Student: How does a nanobody grip a helical surface where acidic and basic side chains crowd around a few hydrophobic ones? That is the problem posed by this site on a bacterial DUF86 domain-containing protein.

The target sequence is: MEADQLGRLRDILEAARLIARYVANTSENAFLGDTQKQDAVIRRLEIIGEATAHLNENTRREVPALPFRKMRGMRNIVAHEYANVNLKIVWEVATVHVPEVCAALEQFFARQEE

The starting nanobody is: QVQLVESGGGLVQAGGSLRLSCAASGFDFDESIMRWYRQAPGKEREWVAAIVNYNGRTYYADSVKGRFTISRDNAKNTVYLQMNSLKPEDTAVYYCNVLEFSPRGYVAKYWGQGTQVTVSA

Backbone model:
Amino acid sequence: MEADQLGRLRDILEAARLIARYVANTSENAFLGDTQKQDAVIRRLEIIGEATAHLNENTRREVPALPFRKMRGMRNIVAHEYANVNLKIVWEVATVHVPEVCAALEQFFARQEE
Amino acid sequence: QVQLVESGGGLVQAGGSLRLSCAASGFDFDESIMRWYRQAPGKEREWVAAIVNYNGRTYYADSVKGRFTISRDNAKNTVYLQMNSLKPEDTAVYYCNVLEFSPRGYVAKYWGQGTQVTVSA
């Protein structure tokens, strides 16, 4: 795997870990009322989606546990100038799908040969 | 400067036990992923076990599951490999390794010098 691809996977993991921290002690209702936390989570989802767009086919084959289709969708959730963002979908992504991303990348880096 | 120093290797009879240590310095231990590899003479280096230091999760190669245990002591910046029920096929040089995530976005990896484990029949 090329160094730039490893760097992008690292960026994804870092963003995913930050999202996990932001929501760890937060209810859905509290999140829906917290604009600052919403903005922080949304920014990290944008980073994940952007880094995912630069993953090549070989990288995707080497990390098959990553939910690439869902990760591509993260960019689309938040990539609107007029920002009609569905915050319930943001909450679901942050609490259900981002943990899947964390687990897949931790396992990959834990076992990575080189 | 990153430093990894393995210790605890030696000669042991089959069925015996050894505990390897990897003392680490020069990086953020609590944010690292640390791993054990081994290399037998004439073979490729193979992954043995890993620990994610920020959450304590552990992973093992199938060949060592149930026999080896990786652990950490964050206060001492040290990772351990407890090896039980040793077999002659466990004979190898054991290497400690760290993955460090650079602030510049690069993944850096560093290796120790290794410690010899010899398991006699």
């Amino acid at each position: 795997m090329e160094a730039d691809q490893l760097g992008r996977l690292r960026d994804i993991l870092e963003a995913a870990r930050l999202i996990a921290r932001y929501v760890a002690n937060t209810s859905e209702n509290a999140f829906l009322g917290d604009t600052q936390k919403q903005d922080a989570v949304i920014r990290r989802l944008e980073i994940i989606g952007e880094a995912t767009a630069h993953l090549n086919e070989n990288t995707r084959r080497e990390v098959p546990a990553l939910p690439f289709r869902k990760m591509r969708g993260m960019r689309n959730i938040v990539a609107h100038e007029y920002a009609n963002v569905n915050l319930k979908i943001v909450w679901e992504v942050a609490t259900v799908h981002v943990p899947e991303v964390c687990a897949a990348l931790e396992q990959f880096f834990a076992r990575q040969e080189e | 400067q990153v430093q990894l120093v393995e210790s605890g290797g030696g000669l042991v009879q089959a069925g015996g036990s050894l505990r390897l240590s990897c003392a680490a310095s020069g990086f953020d231990f609590d944010e690292s992923i640390m791993r054990w590899y081994r290399q037998a003479p004439g073979k490729e280096r193979e992954w043995v076990a890993a620990i994610v230091n920020y959450n304590g999760r552990t992973y093992y190669a199938d060949s060592v599951k149930g026999r080896f245990t990786i652990s950490r002591d964050n206060a001492k910046n040290t990772v351990y490999l407890q090896m039980n029920s040793l077999k002659p096929e466990d004979t190898a040089v054991y290497y400690c390794n760290v993955l460090e995530f650079s602030p510049r976005g690069y993944v850096a990896k560093y290796w120790g010098q290794g410690t010899q484990v010899t398991v006699s029949a």

Tutor: It has to cover the nonpolar patches while finding partners for the charges. Every structure and binding outcome here comes from computation, with nothing measured. Numbering runs sequentially along each chain, not by an antibody scheme.

At the start, the binder's CDR1 pairs Glu31 with target Arg17, and its Arg35 hydrogen-bonds to the target backbone. CDR2 gathers around target Glu106, while CDR3 lies against target Leu6, Arg10 and Phe109. Each trial mutates the best design so far, which we call the reference.

Student: How does G105Q, in CDR3, compare with the starting design?

Tutor: It probably matches it. Binder Gly105 only grazes target Gly7 and Arg10, and glutamine merely brushes Arg10. The longer side chain finds no firm partner, and the reference stays.

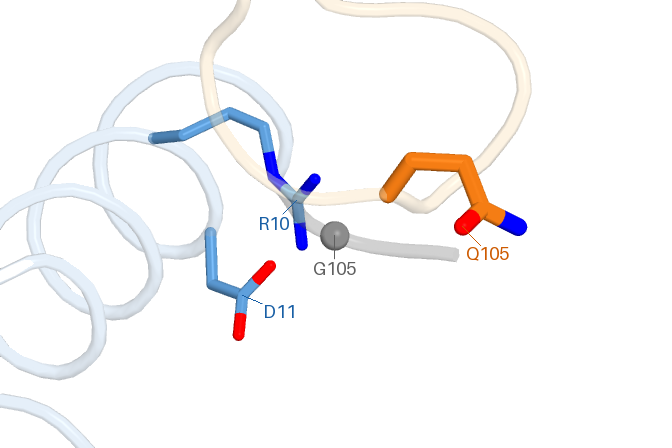
G105Q near target Arg10 and Asp11, with the old side chain gray, the new one orange and target residues blue. These views use one predicted model apiece and draw its polar contacts as dashes; the text follows the consensus of the predictions, so the two can differ.

Student: Would the nanobody be a better or a worse binder with Y54G, in CDR2?

Tutor: Far worse, by prediction. Binder Tyr54 rests against target Arg17 and Glu106 and hydrogen-bonds to the latter. With glycine, the nanobody has no reliable placement, plausibly because no side chain remains to reach either residue.

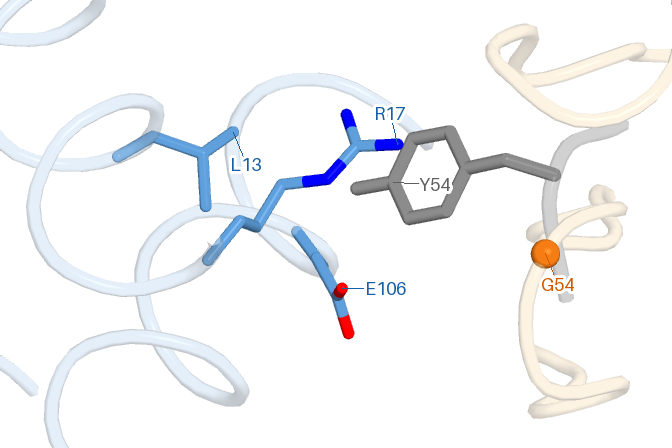
Y54G beside target Leu13, Arg17 and Glu106.

Student: How would you rate Y59T, also in CDR2?

Tutor: Very harmful, most likely. Binder Tyr59 lies across target Gln107 and Ala110, whereas the threonine variant cannot be positioned with confidence. A short, branched side chain presumably cannot cover the helix as a broad ring does.

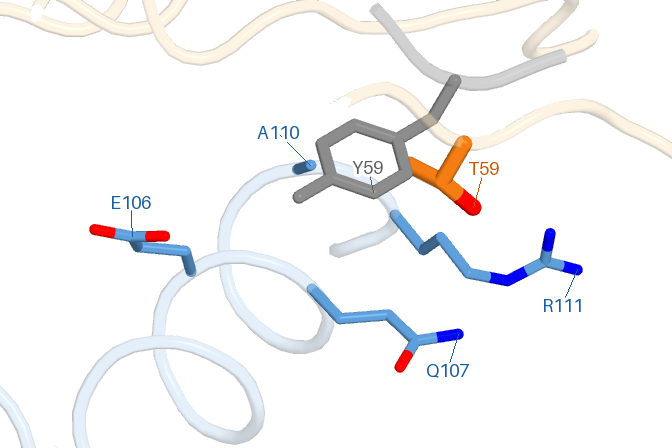
Y59T with target Glu106, Gln107, Ala110 and Arg111.

Student: How does Y54P fare against the reference?

Tutor: It probably underperforms, and its binding orientation is uncertain. Proline cannot reproduce the tyrosine's hydrogen bond to target Glu106 or its reach toward target Arg17. It also restricts the backbone, which may distort CDR2.

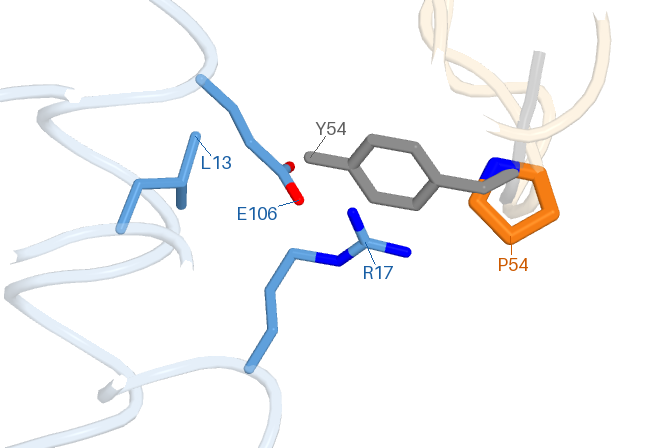
Y54P laid onto the earlier design's pose, near target Leu13, Arg17 and Glu106.

Student: Would Y59E help or hurt?

Tutor: It is predicted to hurt badly. The ring that covers target Gln107 and Ala110 is gone, and no convincing complex emerges. Glutamate may add a further cost by bringing negative charge near target Glu106.

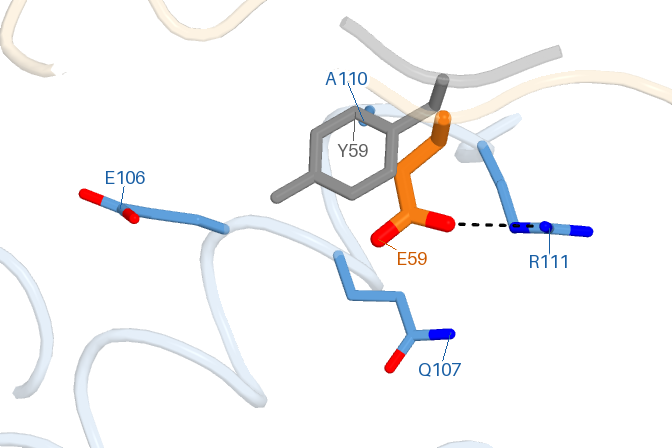
Y59E beside target Glu106, Gln107, Ala110 and Arg111.

Student: What is your verdict on G105H?

Tutor: Beneficial, most likely, and it becomes the reference. Where glycine only skims the surface, binder His105 presses against target Asp11 and hydrogen-bonds to it. Imidazole offers a flat face and a donor suited to a carboxylate, which may explain the gain. Elsewhere, binder Ile33 now touches target Phe109, while binder Lys109 stops packing against target Glu114.

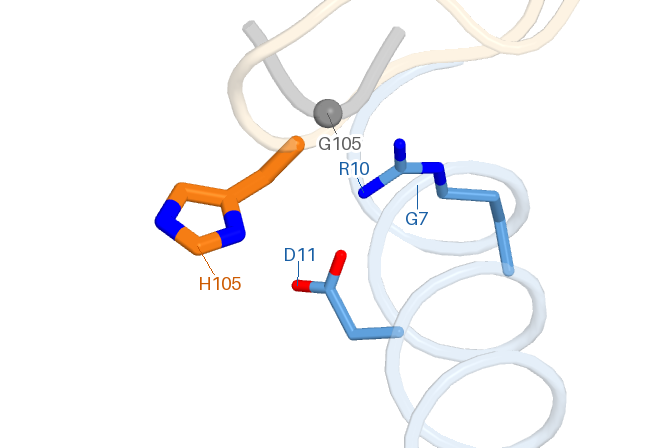
G105H with target Gly7, Arg10 and Asp11.

Student: How does R35L, in CDR1, compare with this new reference?

Tutor: It probably falls far short. Binder Arg35 hydrogen-bonds to the backbone of target Phe109 and Gln112 and leans on Ala110. The leucine variant has no dependable pose. Carbonyls at a helix end welcome hydrogen-bond donors, and leucine's side chain has none, a likely reason for the loss.

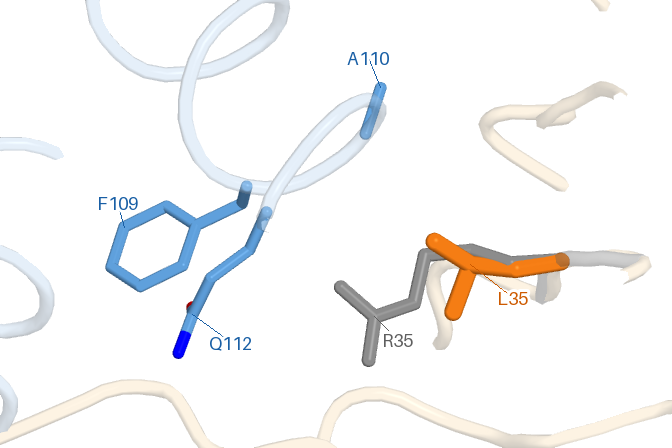
R35L laid onto the earlier design's pose, near target Phe109, Ala110 and Gln112.

Student: Would H105V raise or lower the affinity?

Tutor: Lower it, in the prediction. Valine gives up the histidine's hold on target Asp11 and only grazes target Ala3, Asp4 and Gly7, consistent with its lack of a polar group. The salt bridge to target Glu114 also passes from binder Lys109 to binder Arg45.

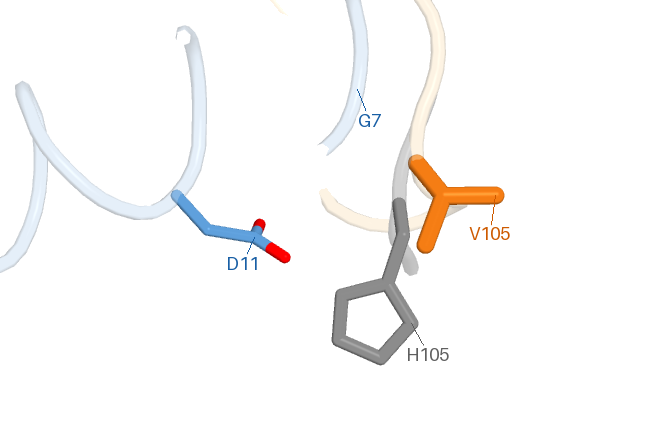
H105V beside target Gly7 and Asp11.

Student: How do you rate Y54E?

Tutor: Neutral, most likely, so tyrosine stays. Binder Glu54 trades the ring's packing and hydrogen bond for salt bridges to target Arg17 and Arg21, but sits near the like-charged target Glu106. Binder Glu31 loses its own bridge to Arg17, while binder Pro103 gains a backbone hydrogen bond to target Arg10. Gains and costs seem to cancel, so a ring is not the only workable option here.

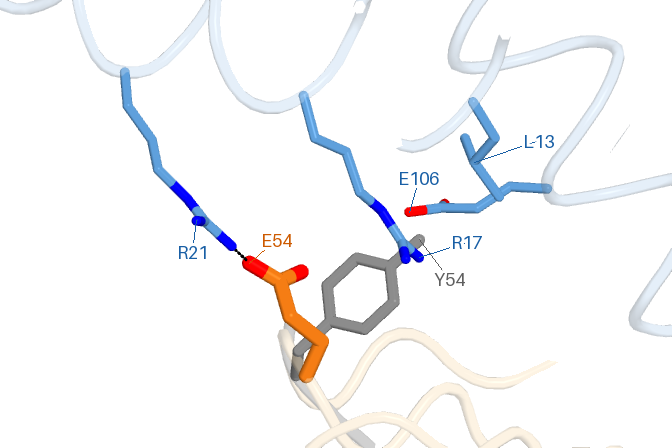
Y54E among target Leu13, Arg17, Arg21 and Glu106.

Student: How does Y106S, in the binder's CDR3, measure up?

Tutor: It probably outperforms the reference, and it is carried forward. Both tyrosine and serine make only glancing contact with target Gly7 and Arg10, and binder Ile33 loses its packing against target Phe109. These contacts do not explain the improvement.

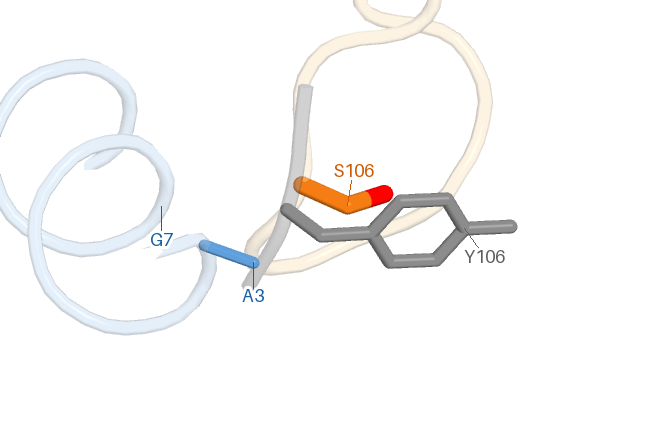
Y106S near target Ala3 and Gly7.

Student: Would F101Y, in the same loop, strengthen or weaken binding?

Tutor: It is expected to weaken it greatly. Binder Phe101 nestles against target Arg10 and Phe109, and its backbone hydrogen-bonds to Arg10. Tyrosine keeps only the Arg10 packing, and binder Val107 also parts from target Phe109, though binder His105 gains contact with target Gly7. The added hydroxyl may be too bulky or too polar for this hydrophobic spot.

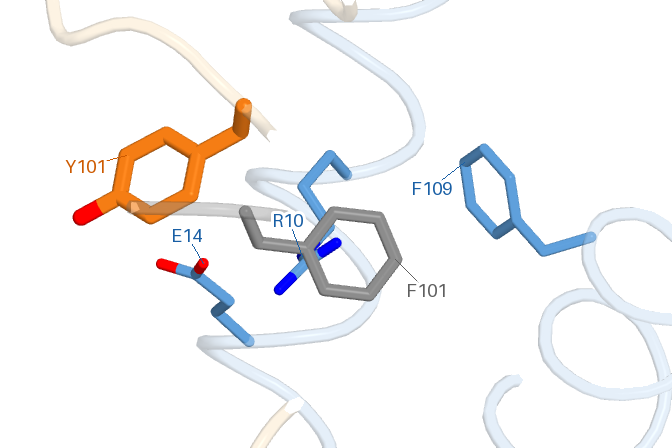
F101Y with target Arg10, Glu14 and Phe109.

Student: How would you judge S106N?

Tutor: Harmful, most likely. Binder Ser106 hardly meets the target, whereas Asn106 makes a backbone hydrogen bond to target Arg10, as binder Ser102 now does too. However, binder Val107 comes away from target Phe109. That lost nonpolar contact may outweigh the new hydrogen bonds.

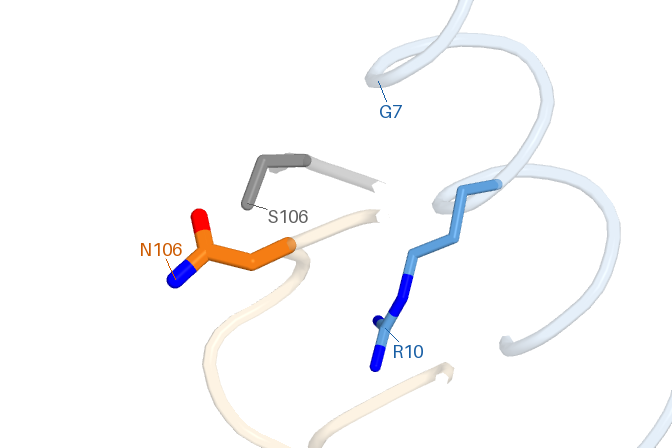
S106N beside target Gly7 and Arg10.

Student: How does the reversion H105G compare with the reference?

Tutor: It probably does worse. The hydrogen bond and packing with target Asp11 give way to faint contact with target Gly7 and Arg10. The backbone bond to Arg10 shifts from binder Phe101 to Ser102, and binder Val107 leaves target Phe109. This supports the idea that histidine anchors the loop.

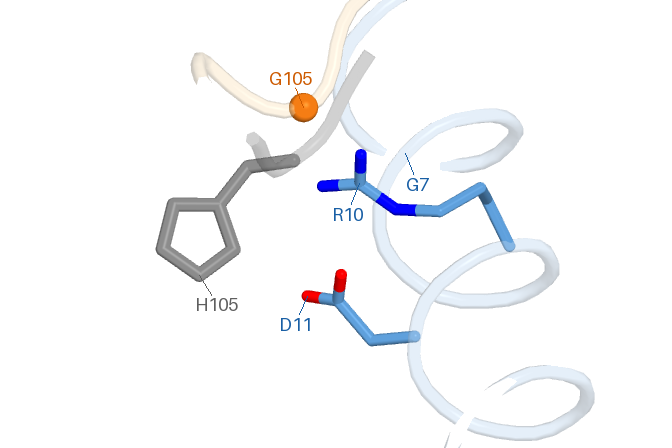
H105G near target Gly7, Arg10 and Asp11.

Student: Would Y59F make a better or worse binder?

Tutor: Better, as modelled, and it becomes the reference. Binder Phe59 keeps the packing against target Gln107 and Ala110 and extends it to Glu106. Binder Arg57 now rests on target Ala103 and hydrogen-bonds to its backbone. Binder Ile33 moves from target Ala110 to Phe109, and binder Trp47 stops packing against Ala110. Together with the threonine and glutamate results, this suggests that the ring matters and the hydroxyl is dispensable.

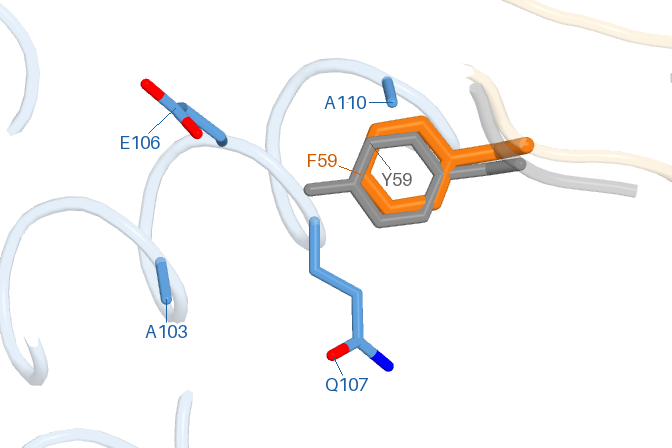
Y59F with target Ala103, Glu106, Gln107 and Ala110.

Student: What is your rating for R104P, in CDR3?

Tutor: Harmful, most likely. Binder Arg104 only brushes target Arg10, and proline makes no lasting contact. Yet binder Phe101 loses its backbone bond to target Arg10, and binder Val107 its contact with target Phe109. Proline may reshape the loop at its neighbours' expense.

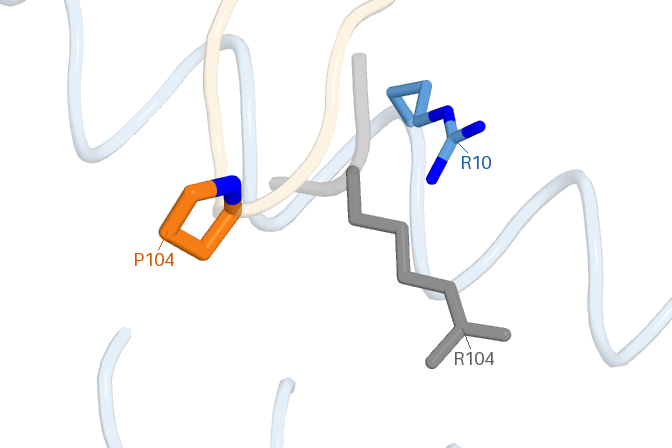
R104P near target Arg10.

Student: How does S106G stand against the reference?

Tutor: It probably underperforms by a wide margin. Glycine skims target Gly7 and Arg10 just as serine does, but binder His105 lets go of target Asp11, and binder Phe101 loses its backbone bond to Arg10. Extra flexibility could be unsettling CDR3.

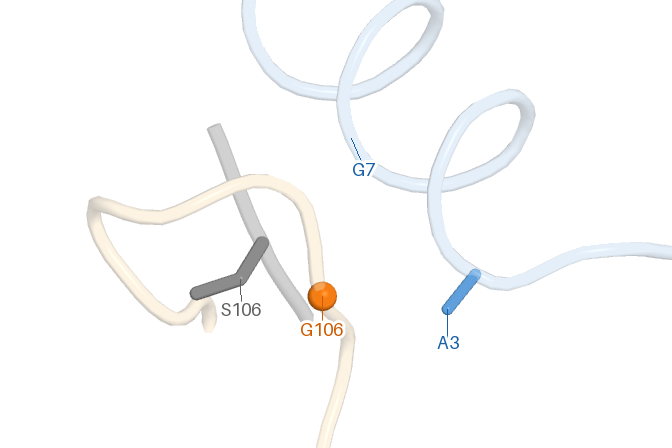
S106G beside target Ala3 and Gly7.

Student: Would E31N, in CDR1, improve binding or impair it?

Tutor: It is predicted to improve it, giving a new reference. The salt bridge to target Arg17 becomes a hydrogen bond from a neutral amide. Meanwhile, binder Phe101 reaches target Leu13, and the backbones of binder Ser102 and Pro103 bond to target Arg10. The benefit may come from CDR3 seating better, although how the mutation would cause that is unclear.

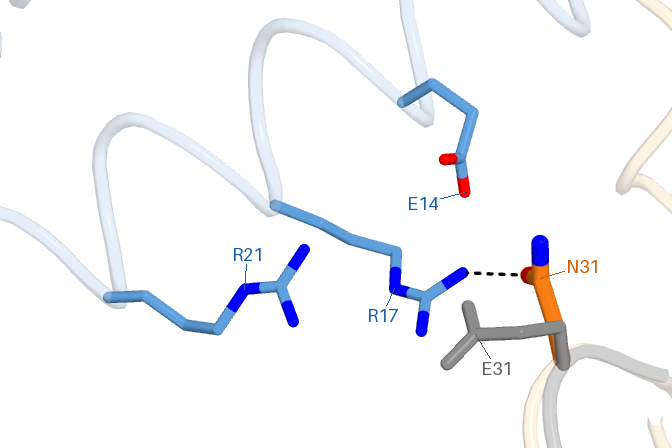
E31N with target Glu14, Arg17 and Arg21.

Student: How would you rate N55D, in CDR2?

Tutor: Severely harmful, most likely. Binder Asn55 hydrogen-bonds to target Glu106, and with aspartate no trustworthy arrangement appears. The shape is nearly the same, but a donor becomes a negative charge, which presumably repels that glutamate.

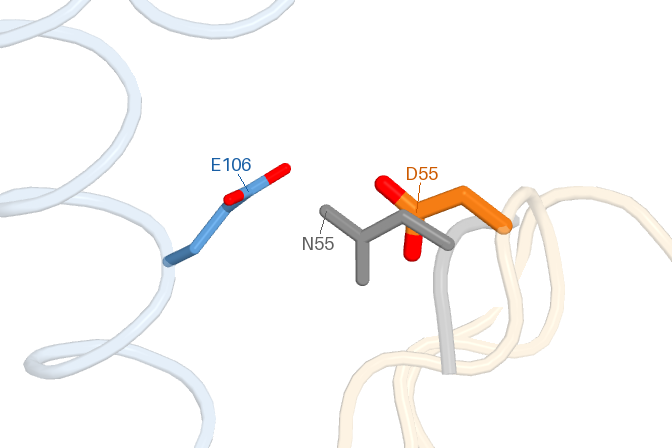
N55D beside target Glu106.

Student: How does R35S compare with the reference?

Tutor: It probably does far worse, with no well-defined binding mode. Serine is polar but seems too short to replace arginine's bonds to the backbone of target Phe109 and Gln112, or its packing against Ala110. Taken with leucine, it suggests that this position needs both reach and donors.

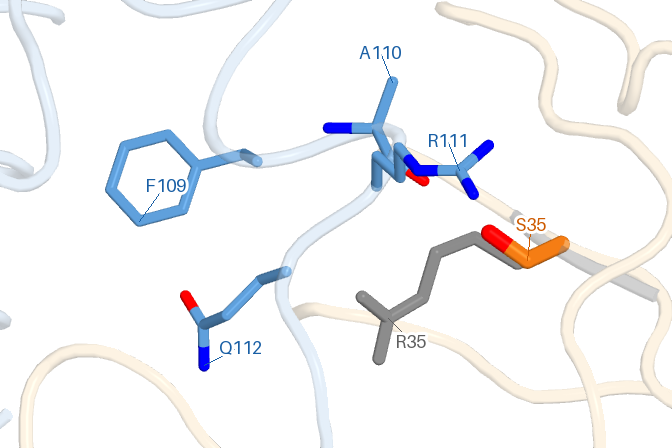
R35S laid onto the earlier design's pose, near target Phe109, Ala110, Arg111 and Gln112.

Student: Which design comes out best overall?

Tutor: The one carrying E31N, Y59F, G105H and Y106S. It is predicted to be far better than the start, and its interface is modelled with confidence.

Its sequence is: QVQLVESGGGLVQAGGSLRLSCAASGFDFDNSIMRWYRQAPGKEREWVAAIVNYNGRTFYADSVKGRFTISRDNAKNTVYLQMNSLKPEDTAVYYCNVLEFSPRHSVAKYWGQGTQVTVSA

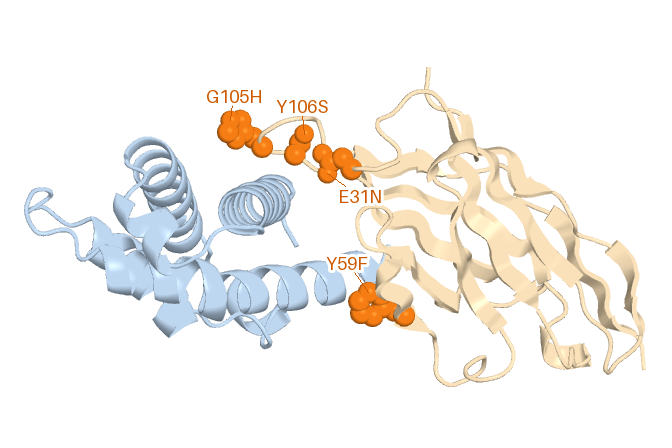
The whole final complex, with the target pale blue, the binder pale orange and side chains that differ from the start as orange spheres.

Student: So what does this target want from a binder?

Tutor: The predictions favor a long hydrogen-bond donor, arginine, at binder position 35, facing the backbone of target Phe109 and Gln112. Binder framework residues Tyr37 and Trp47 bond to the same stretch, though no trial tests them. Target Glu106 is met by donors from binder Asn55 and Arg57, and target Asp11 by binder His105. Opposite target Arg17, neutral asparagine is preferred to glutamate at binder position 31, while position 54 accepts tyrosine or glutamate, both of which reach that arginine.

For packing, the predictions favor phenylalanine at binder position 59, over target Gln107 and Ala110, and at binder position 101, against target Arg10, Leu13 and Phe109. Serine does best of the residues tried at binder position 106, perhaps through loop shape.

On the binder, the predictions argue against acids at 55 and 59, a ring hydroxyl at 101, and short replacements at 35, 54 and 59. They also disfavor glycine or valine at 105, proline at 104 and glycine at 106. Even CDR3 residues that hardly meet the target appear to matter for keeping their neighbours in contact with it.